# Changing a minibinder against ribonuclease VapC

The target is ribonuclease VapC from an Actinomycetes bacterium: MARVVLDTDVLIDHLGGRDALSSEFSGSSYSTVTRAELYGGKQADESIIDRLLDQFDEVSVDRLVAEEAGRIRLEFGVRLPDALIAATAICVKRPLFTRNVRDFRRIKRLRLHPSDR

The starting design is a helical minibinder of 81 residues: MSEKEKELRKRLFEFIKKQYEGVKAESDEELETFRDFMLASFLAVFKAKLKGYSLEEAEKIFDDVFDEFLKELEKEKKEEQ

In silico complex, binder last:
């Protein structure tokens, strides 16, 4: 099983029936930022989102994640939601799985899971 | 059953089978984890095709198809002995 932090776009694709997420990522993590983005989207009812997210570990944006996201934003010029998701991956010491490798590649402290598996 | 439901069941079986290729569920607990993941994924990924089905109906379709998968999985294990 691959234990990563899942970016929001991976879950949006799954919910939209595009590029369904592999079961090898069962037990991976996601940020509460991702829950907010999914709830604010129109991809699925909240009950479907909740049932899907129950398969993963939720990580809150606490003080350490928030401070690290600020540093990432200042150093690399990424948008705050992306900085928060990257900070989560760094703080829990797991690679980030994202469809947007280009947006995250510049963050030197961040490990990226191979996207072509 | 309807042609829609026949196609849905076929696609779901193929989906479960493909998803299992990357998983070696060697214990009942691991297989239950896989089942739970696959149910959640079915409800999300197939939601457009599930329009017109209640949650209870969708869960029954899933259970029927997953049980078929388990039977095929057990046959494959016996053939490897």

The site spans helices and loops of the target. From binder helix 1, Phe15, Gln19 and Val23 meet the target stretch from Ala20 to Ser23. Binder helix 2 lies across target His14, Leu15, Ile48, Arg51, Gln55 and their neighbours, and helix 3 reaches target Arg51. All structures and binding effects here, however plausible, are computed rather than measured.

## Candidate 1

The binder changes are Leu43 to Phe and Glu59 to Val, and predicted binding is far worse than for the starting design. Originally, Leu43 in helix 2 rests against target Arg51, while Glu59 in helix 3 forms a salt bridge with it. The candidate has no reliable bound arrangement, and the effects of added bulk and lost charge cannot be separated.

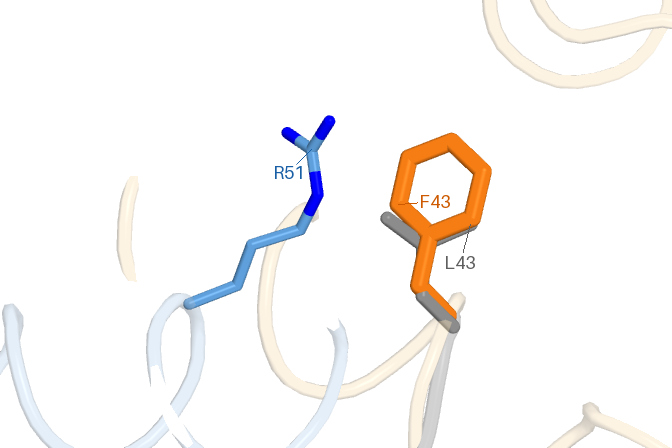
Leu43 to Phe beside target Arg51, with the old side chain gray, the new one orange and the target blue. Throughout, dashed lines are the polar contacts of just the one model drawn; the description keeps to bonds found in a majority of the models.

## Candidate 2

Relative to the best design so far, Phe15 to Tyr with Phe34 to His is predicted to disfavor complex formation. The original rings lie against target Ala20 and Ser23, respectively. Both replacements are more polar and may pack less well, but the modelled complex is too uncertain to tell.

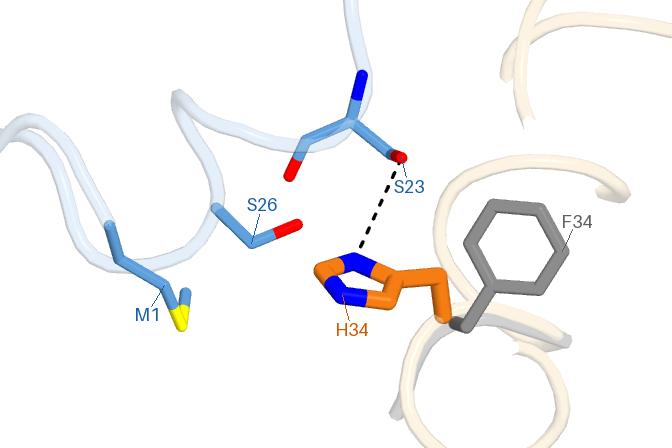
Phe34 to His near target Met1, Ser23 and Ser26.

## Candidate 3

When Gly22 to Pro and Asp36 to Ser are introduced, predicted binding improves greatly, and both are carried forward. In helix 1, Pro22 grazes target Ser22 and Glu24, where glycine had no lasting contact. In helix 2, Ser36 hydrogen bonds to target Gln55, which aspartate only brushed, although binder Gln19 loses a bond to target Ser23. The new bond, the removed charge or proline's rigidity could each contribute.

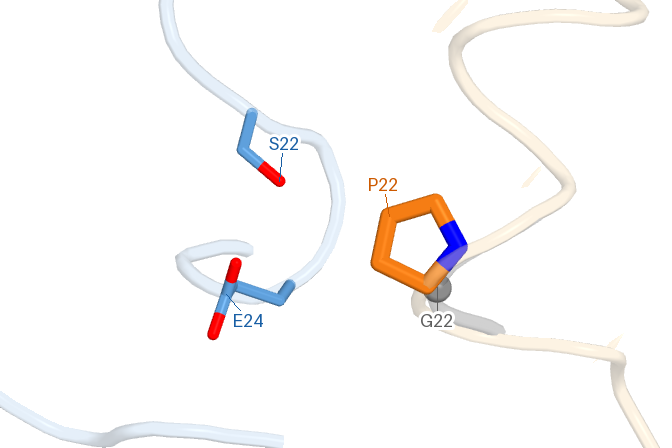
Gly22 to Pro near target Ser22 and Glu24.

## Candidate 4

The changes Gln19 to Asp and Phe34 to Val sharply reduce predicted affinity. Both new residues still touch target Ser23, but the shorter Asp19 drops the hydrogen bond to the backbone of target Leu21. Binder Phe15 leaves target Ala20, and binder Lys47 trades its bonds to the target backbone for a salt bridge with target Asp45, suggesting a wider shift.

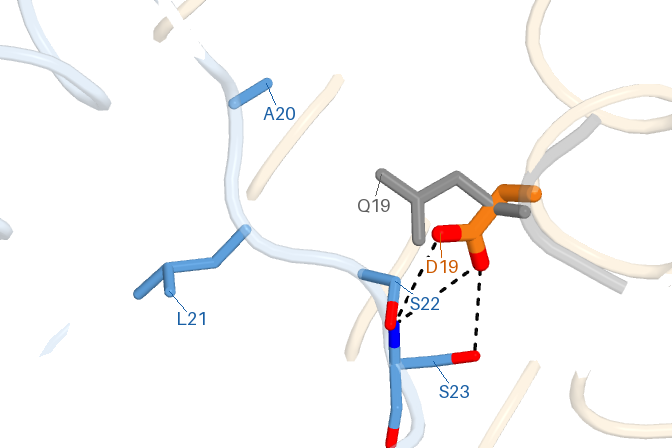
Gln19 to Asp beside target Ala20 through Ser23.

## Candidate 5

The computed binding verdict on Gln19 to Arg with Val45 to Glu is much worse. Gln19 had bonded to the target backbone, and Val45 had leaned on target His14. Longer, charged side chains may fit these spots poorly, though no dependable placement emerges to confirm it.

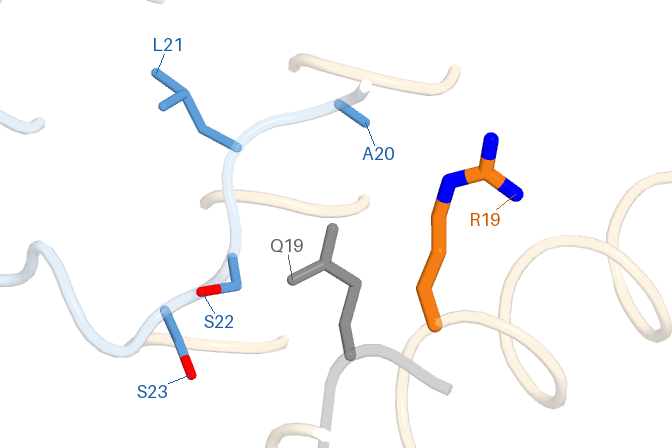
Gln19 to Arg beside target Ala20 through Ser23.

## Candidate 6

If Phe34 to Tyr and Phe37 to Leu go ahead, the best design so far is expected to remain much the better binder. Phe37 in helix 2 nestles among target Leu21, Ser22, Ser23, Ser26, Gln55 and Phe56. Leucine may underfill that space, but the complex is uncertain and the hydroxyl added at binder position 34 could also matter.

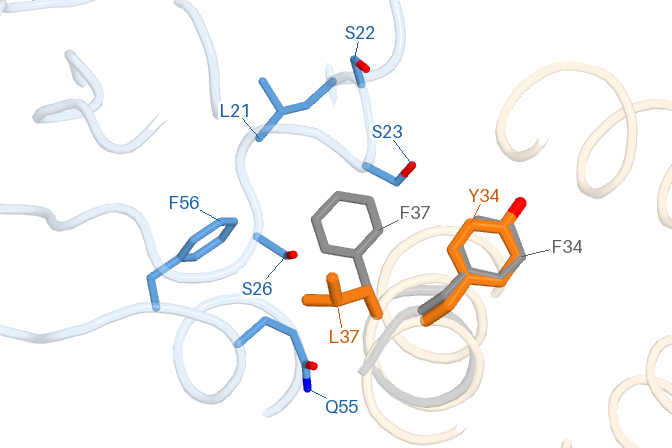
Phe37 to Leu and Phe34 to Tyr, laid onto the earlier pose, near target Ser23, Ser26, Gln55 and Phe56.

## Candidate 7

Pro22 to Asp with Ser36 to Ile gives far worse predicted binding than the best design so far. Isoleucine lacks the hydroxyl that serine offers target Gln55, and aspartate may be repelled by target Glu24. Both ideas rest on the earlier structure, since this candidate cannot be placed reliably.

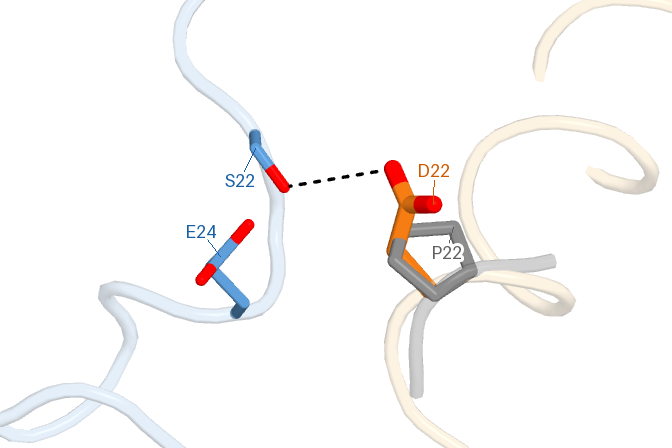
Pro22 to Asp near target Ser22 and Glu24.

## Candidate 8

Relative to the best design so far, Gln19 to Leu with Glu59 to Gln strongly disfavors the modelled complex. No clear binding geometry results. Leucine's side chain cannot hydrogen bond to the backbone of target Leu21 and Ser23, and neutral glutamine cannot form a salt bridge with target Arg51, so either loss may contribute.

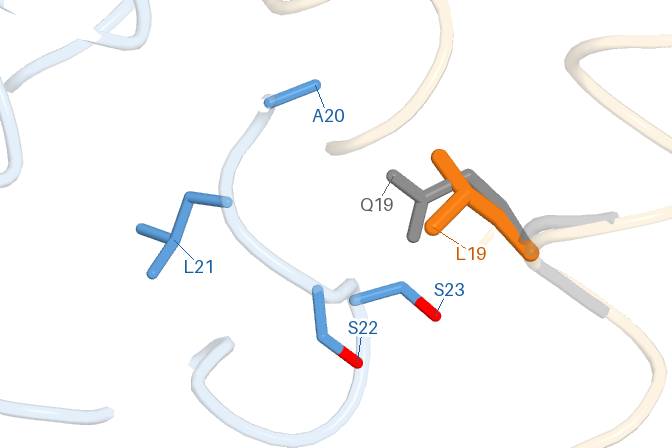
Gln19 to Leu, laid onto the earlier pose, beside target Ala20 through Ser23.

## Candidate 9

When Ala48 to Lys is introduced, predicted binding is essentially unchanged, and the change is not kept. Neither residue at this helix 2 position makes lasting contact with the target, which probably explains why a long, charged side chain is tolerated.

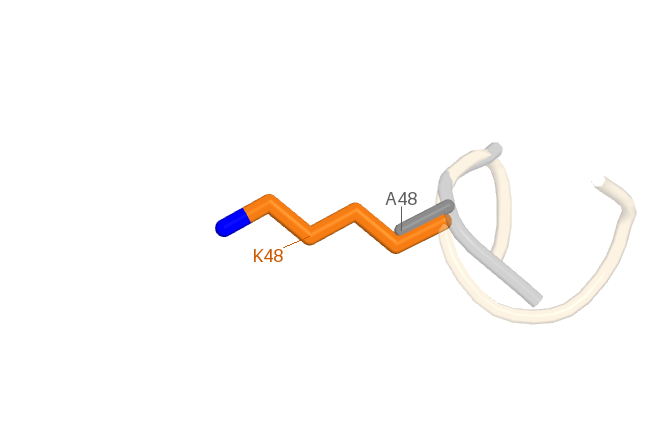
Ala48 to Lys, with no target residue close enough to draw.

## Candidate 10

Changing Ser36 to Phe and Phe37 to Tyr greatly reduces predicted affinity. The first removes the hydroxyl that bonds to target Gln55, and the second adds one to a ring closely surrounded by the target. Crowding is plausible, but there is no trustworthy complex in which to check.

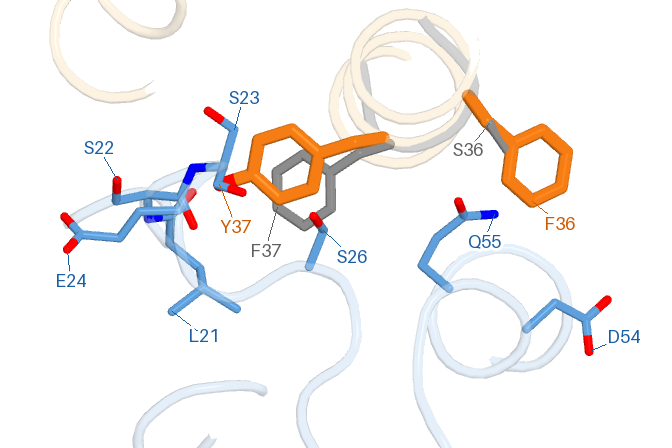
Phe37 to Tyr and Ser36 to Phe, laid onto the earlier pose, near target Ser23, Ser26, Asp54 and Gln55.

## Candidate 11

For Ala40 to Gln, the predicted binding verdict is worse. Glutamine keeps alanine's contact with target Gln55 and also reaches target Arg51. However, binder Phe37 and Leu43 lose their respective packing against those same residues, so the larger side chain appears to displace its helix 2 neighbours.

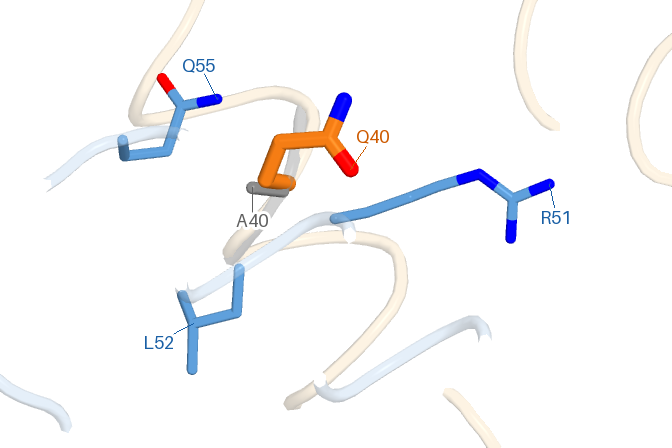
Ala40 to Gln near target Arg51, Leu52 and Gln55.

## Candidate 12

If Phe15 to Val goes ahead, the best design so far is expected to bind far better than the candidate. The phenylalanine ring rests on target Ala20, while valine makes no lasting target contact. Both are hydrophobic, so reach or ring shape seems to matter here.

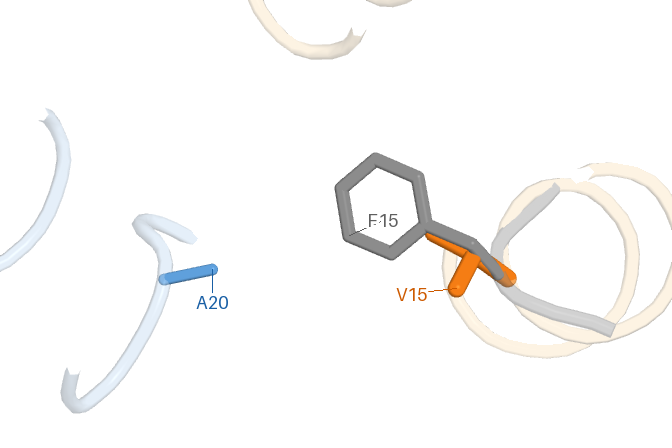
Phe15 to Val near target Ala20.

## Candidate 13

Pro22 to Val with Phe37 to Leu comes out far worse in predicted binding. The binder finds no convincing position on the target. Pro22 had only skimmed target Ser22 and Glu24, so the loss of the extensively packed Phe37 ring is the likelier cause, though it is not isolated.

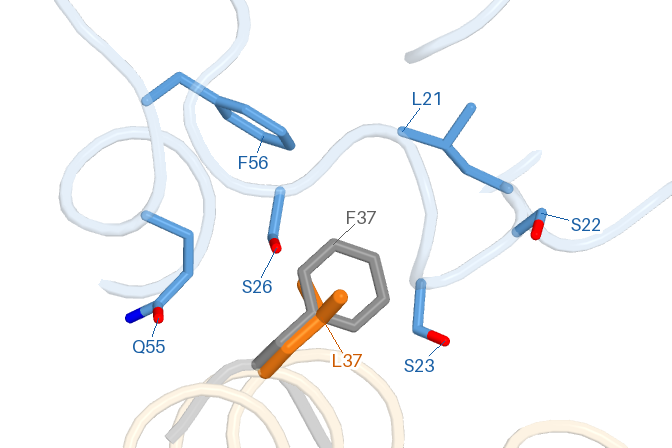
Phe37 to Leu, laid onto the earlier pose, among target Leu21, Ser23, Ser26, Gln55 and Phe56.

## Candidate 14

Relative to the best design so far, Thr33 to Lys with Leu39 to Phe is predicted to favor complex formation, and both helix 2 changes are carried forward. Thr33 had brushed target Ser26, and Leu39 target Arg51. Neither replacement holds a steady contact in this model, and binder Glu59 loses its salt bridge to target Arg51. The contacts do not explain the gain.

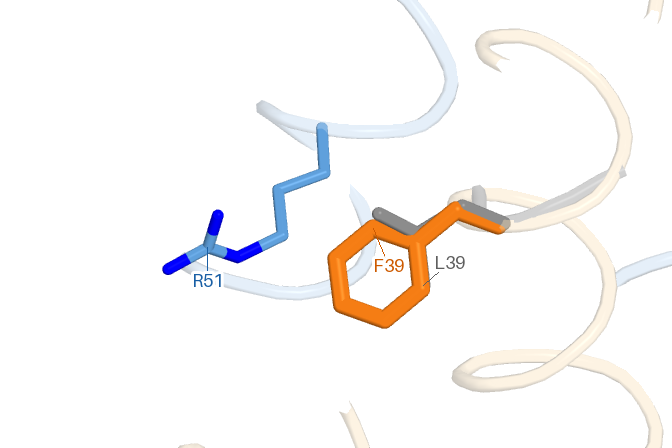
Leu39 to Phe near target Arg51.

## Candidate 15

When Lys47 to Leu is introduced, predicted binding improves, and the change is kept. In the preceding model, this helix 2 lysine lies against only target Ile48, whereas leucine also meets target Leu15 and Ala44. A nonpolar side chain probably suits this hydrophobic patch better. Nearby, the binder's own Ala44 exchanges its contact with target Leu15 for a hydrogen bond between its backbone and that of target Gly16.

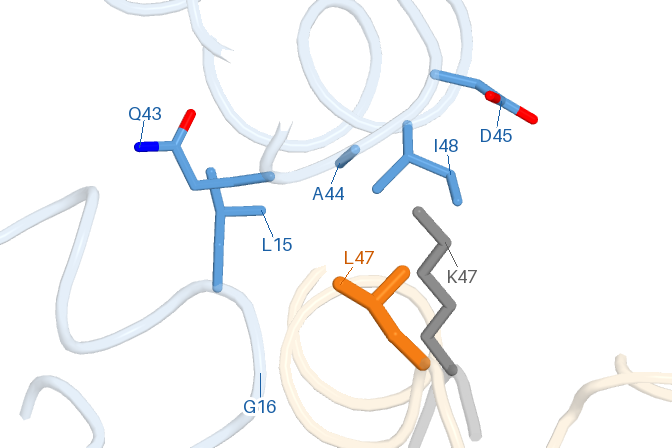
Lys47 to Leu among target Leu15, Gly16, Ala44 and Ile48.

## Candidate 16

The Leu47 to Ile change is about neutral for predicted affinity, so leucine stays. Isoleucine holds target Ala44 and Ile48 but misses target Leu15, while binder Gln19 regains a bond to target Ser23. The patch appears to accept either aliphatic shape.

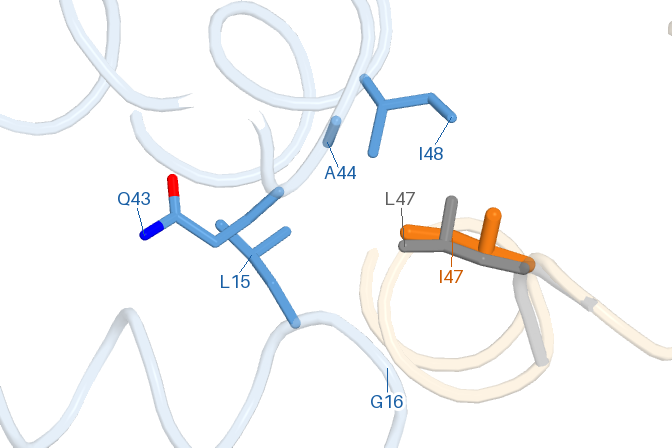
Leu47 to Ile near target Leu15, Ala44 and Ile48.

## Candidate 17

The computed binding verdict on Ser36 to Thr with Val45 to Gln is far worse. Thr36 retains a hydroxyl but loses the bond to target Gln55. Gln45 adds a bond to the backbone of target His14 and touches target Ala20, yet binder Ala44 loses its bond to target Gly16, and binder Leu47 leaves target Ile48. The new contacts may come at the cost of how helix 2 sits.

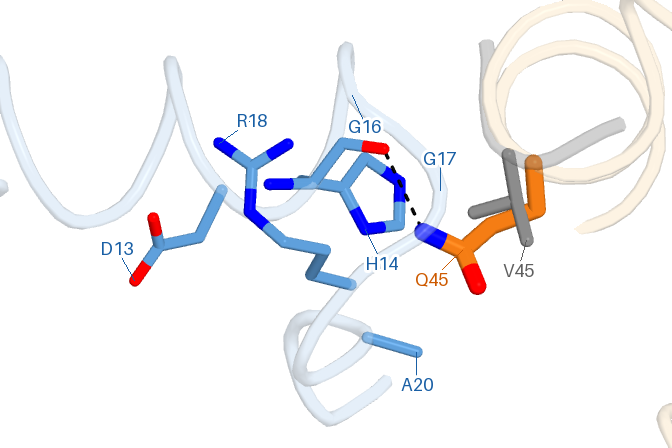
Val45 to Gln near target His14, Gly17 and Ala20.

## Candidate 18

If Phe39 to Gly goes ahead, the best design so far is expected to be roughly matched as a binder, so Phe39 stays. In the current model its ring does lie against target Arg51. Glycine gives that up, but binder Glu59 regains its salt bridge there and binder Gln19 its bond to target Ser23, which may compensate.

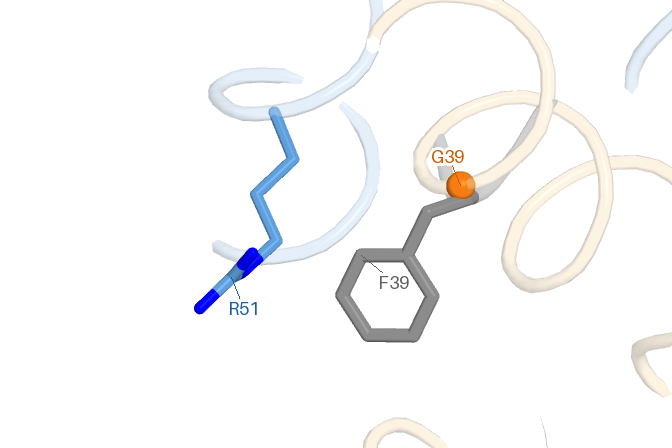
Phe39 to Gly near target Arg51.

## Candidate 19

Phe15 to Val, now made in the updated best design so far, gives far worse predicted binding. The ring that covered target Ala20 is gone, and this time no reliable complex forms in the model. This agrees with candidate 12 and suggests that valine is too small here.

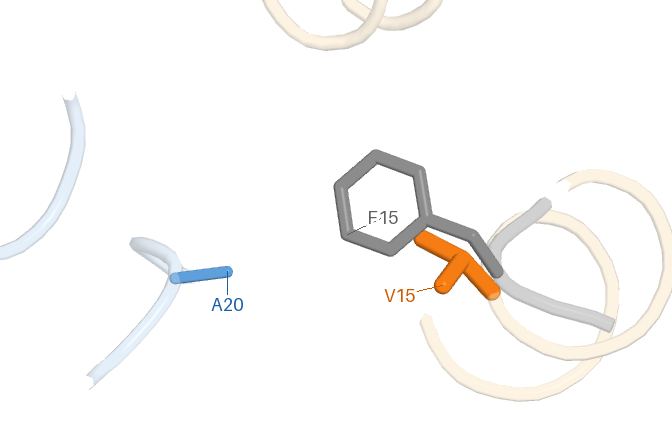
Phe15 to Val beside target Ala20.

## The resulting design

The overall best design is candidate 15, which is predicted to bind far better than the start. It carries Gly22 to Pro, Thr33 to Lys, Asp36 to Ser, Leu39 to Phe and Lys47 to Leu.

Its sequence is: MSEKEKELRKRLFEFIKKQYEPVKAESDEELEKFRSFMFASFLAVFLAKLKGYSLEEAEKIFDDVFDEFLKELEKEKKEEQ

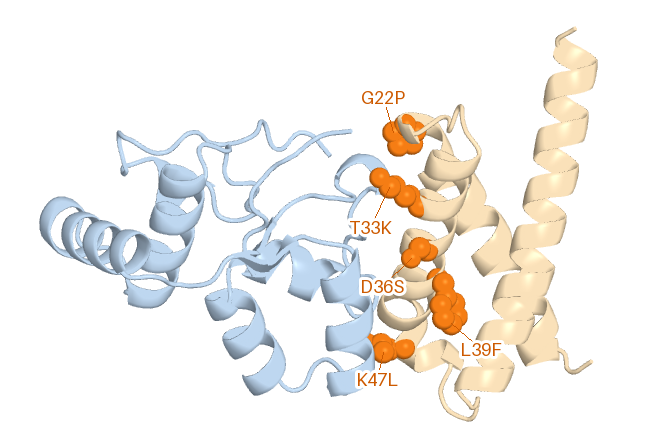
The whole final complex, with the target pale blue, the binder pale orange and the side chains that differ from the start as orange spheres.

## What this target wants from a binder

The clearest evidence comes from single changes. The predictions favor a large ring at binder position 15 over target Ala20, a small residue at 40 beside target Gln55, and leucine or isoleucine at 47 against the hydrophobic patch around target Ala44 and Ile48. Binder positions 39 and 48 tolerate the replacements tried.

Less certainly, because the changes come in pairs, the predictions favor binder Gln19 for bonding to the backbone of target Leu21 and Ser23, and binder Ser36 for bonding to target Gln55, together with binder Pro22. They also favor keeping binder Phe34 on target Ser23, binder Phe37 between target Ser23 and Phe56, and a compact binder Val45 on target His14.

The predictions argue against shrinking the binder's rings at 15 and 37, replacing Gln19 with a charged or nonpolar residue, and adding bulk at 36, 40 or 45. A larger side chain can gain contacts of its own while its neighbours lose theirs, leaving predicted binding weaker.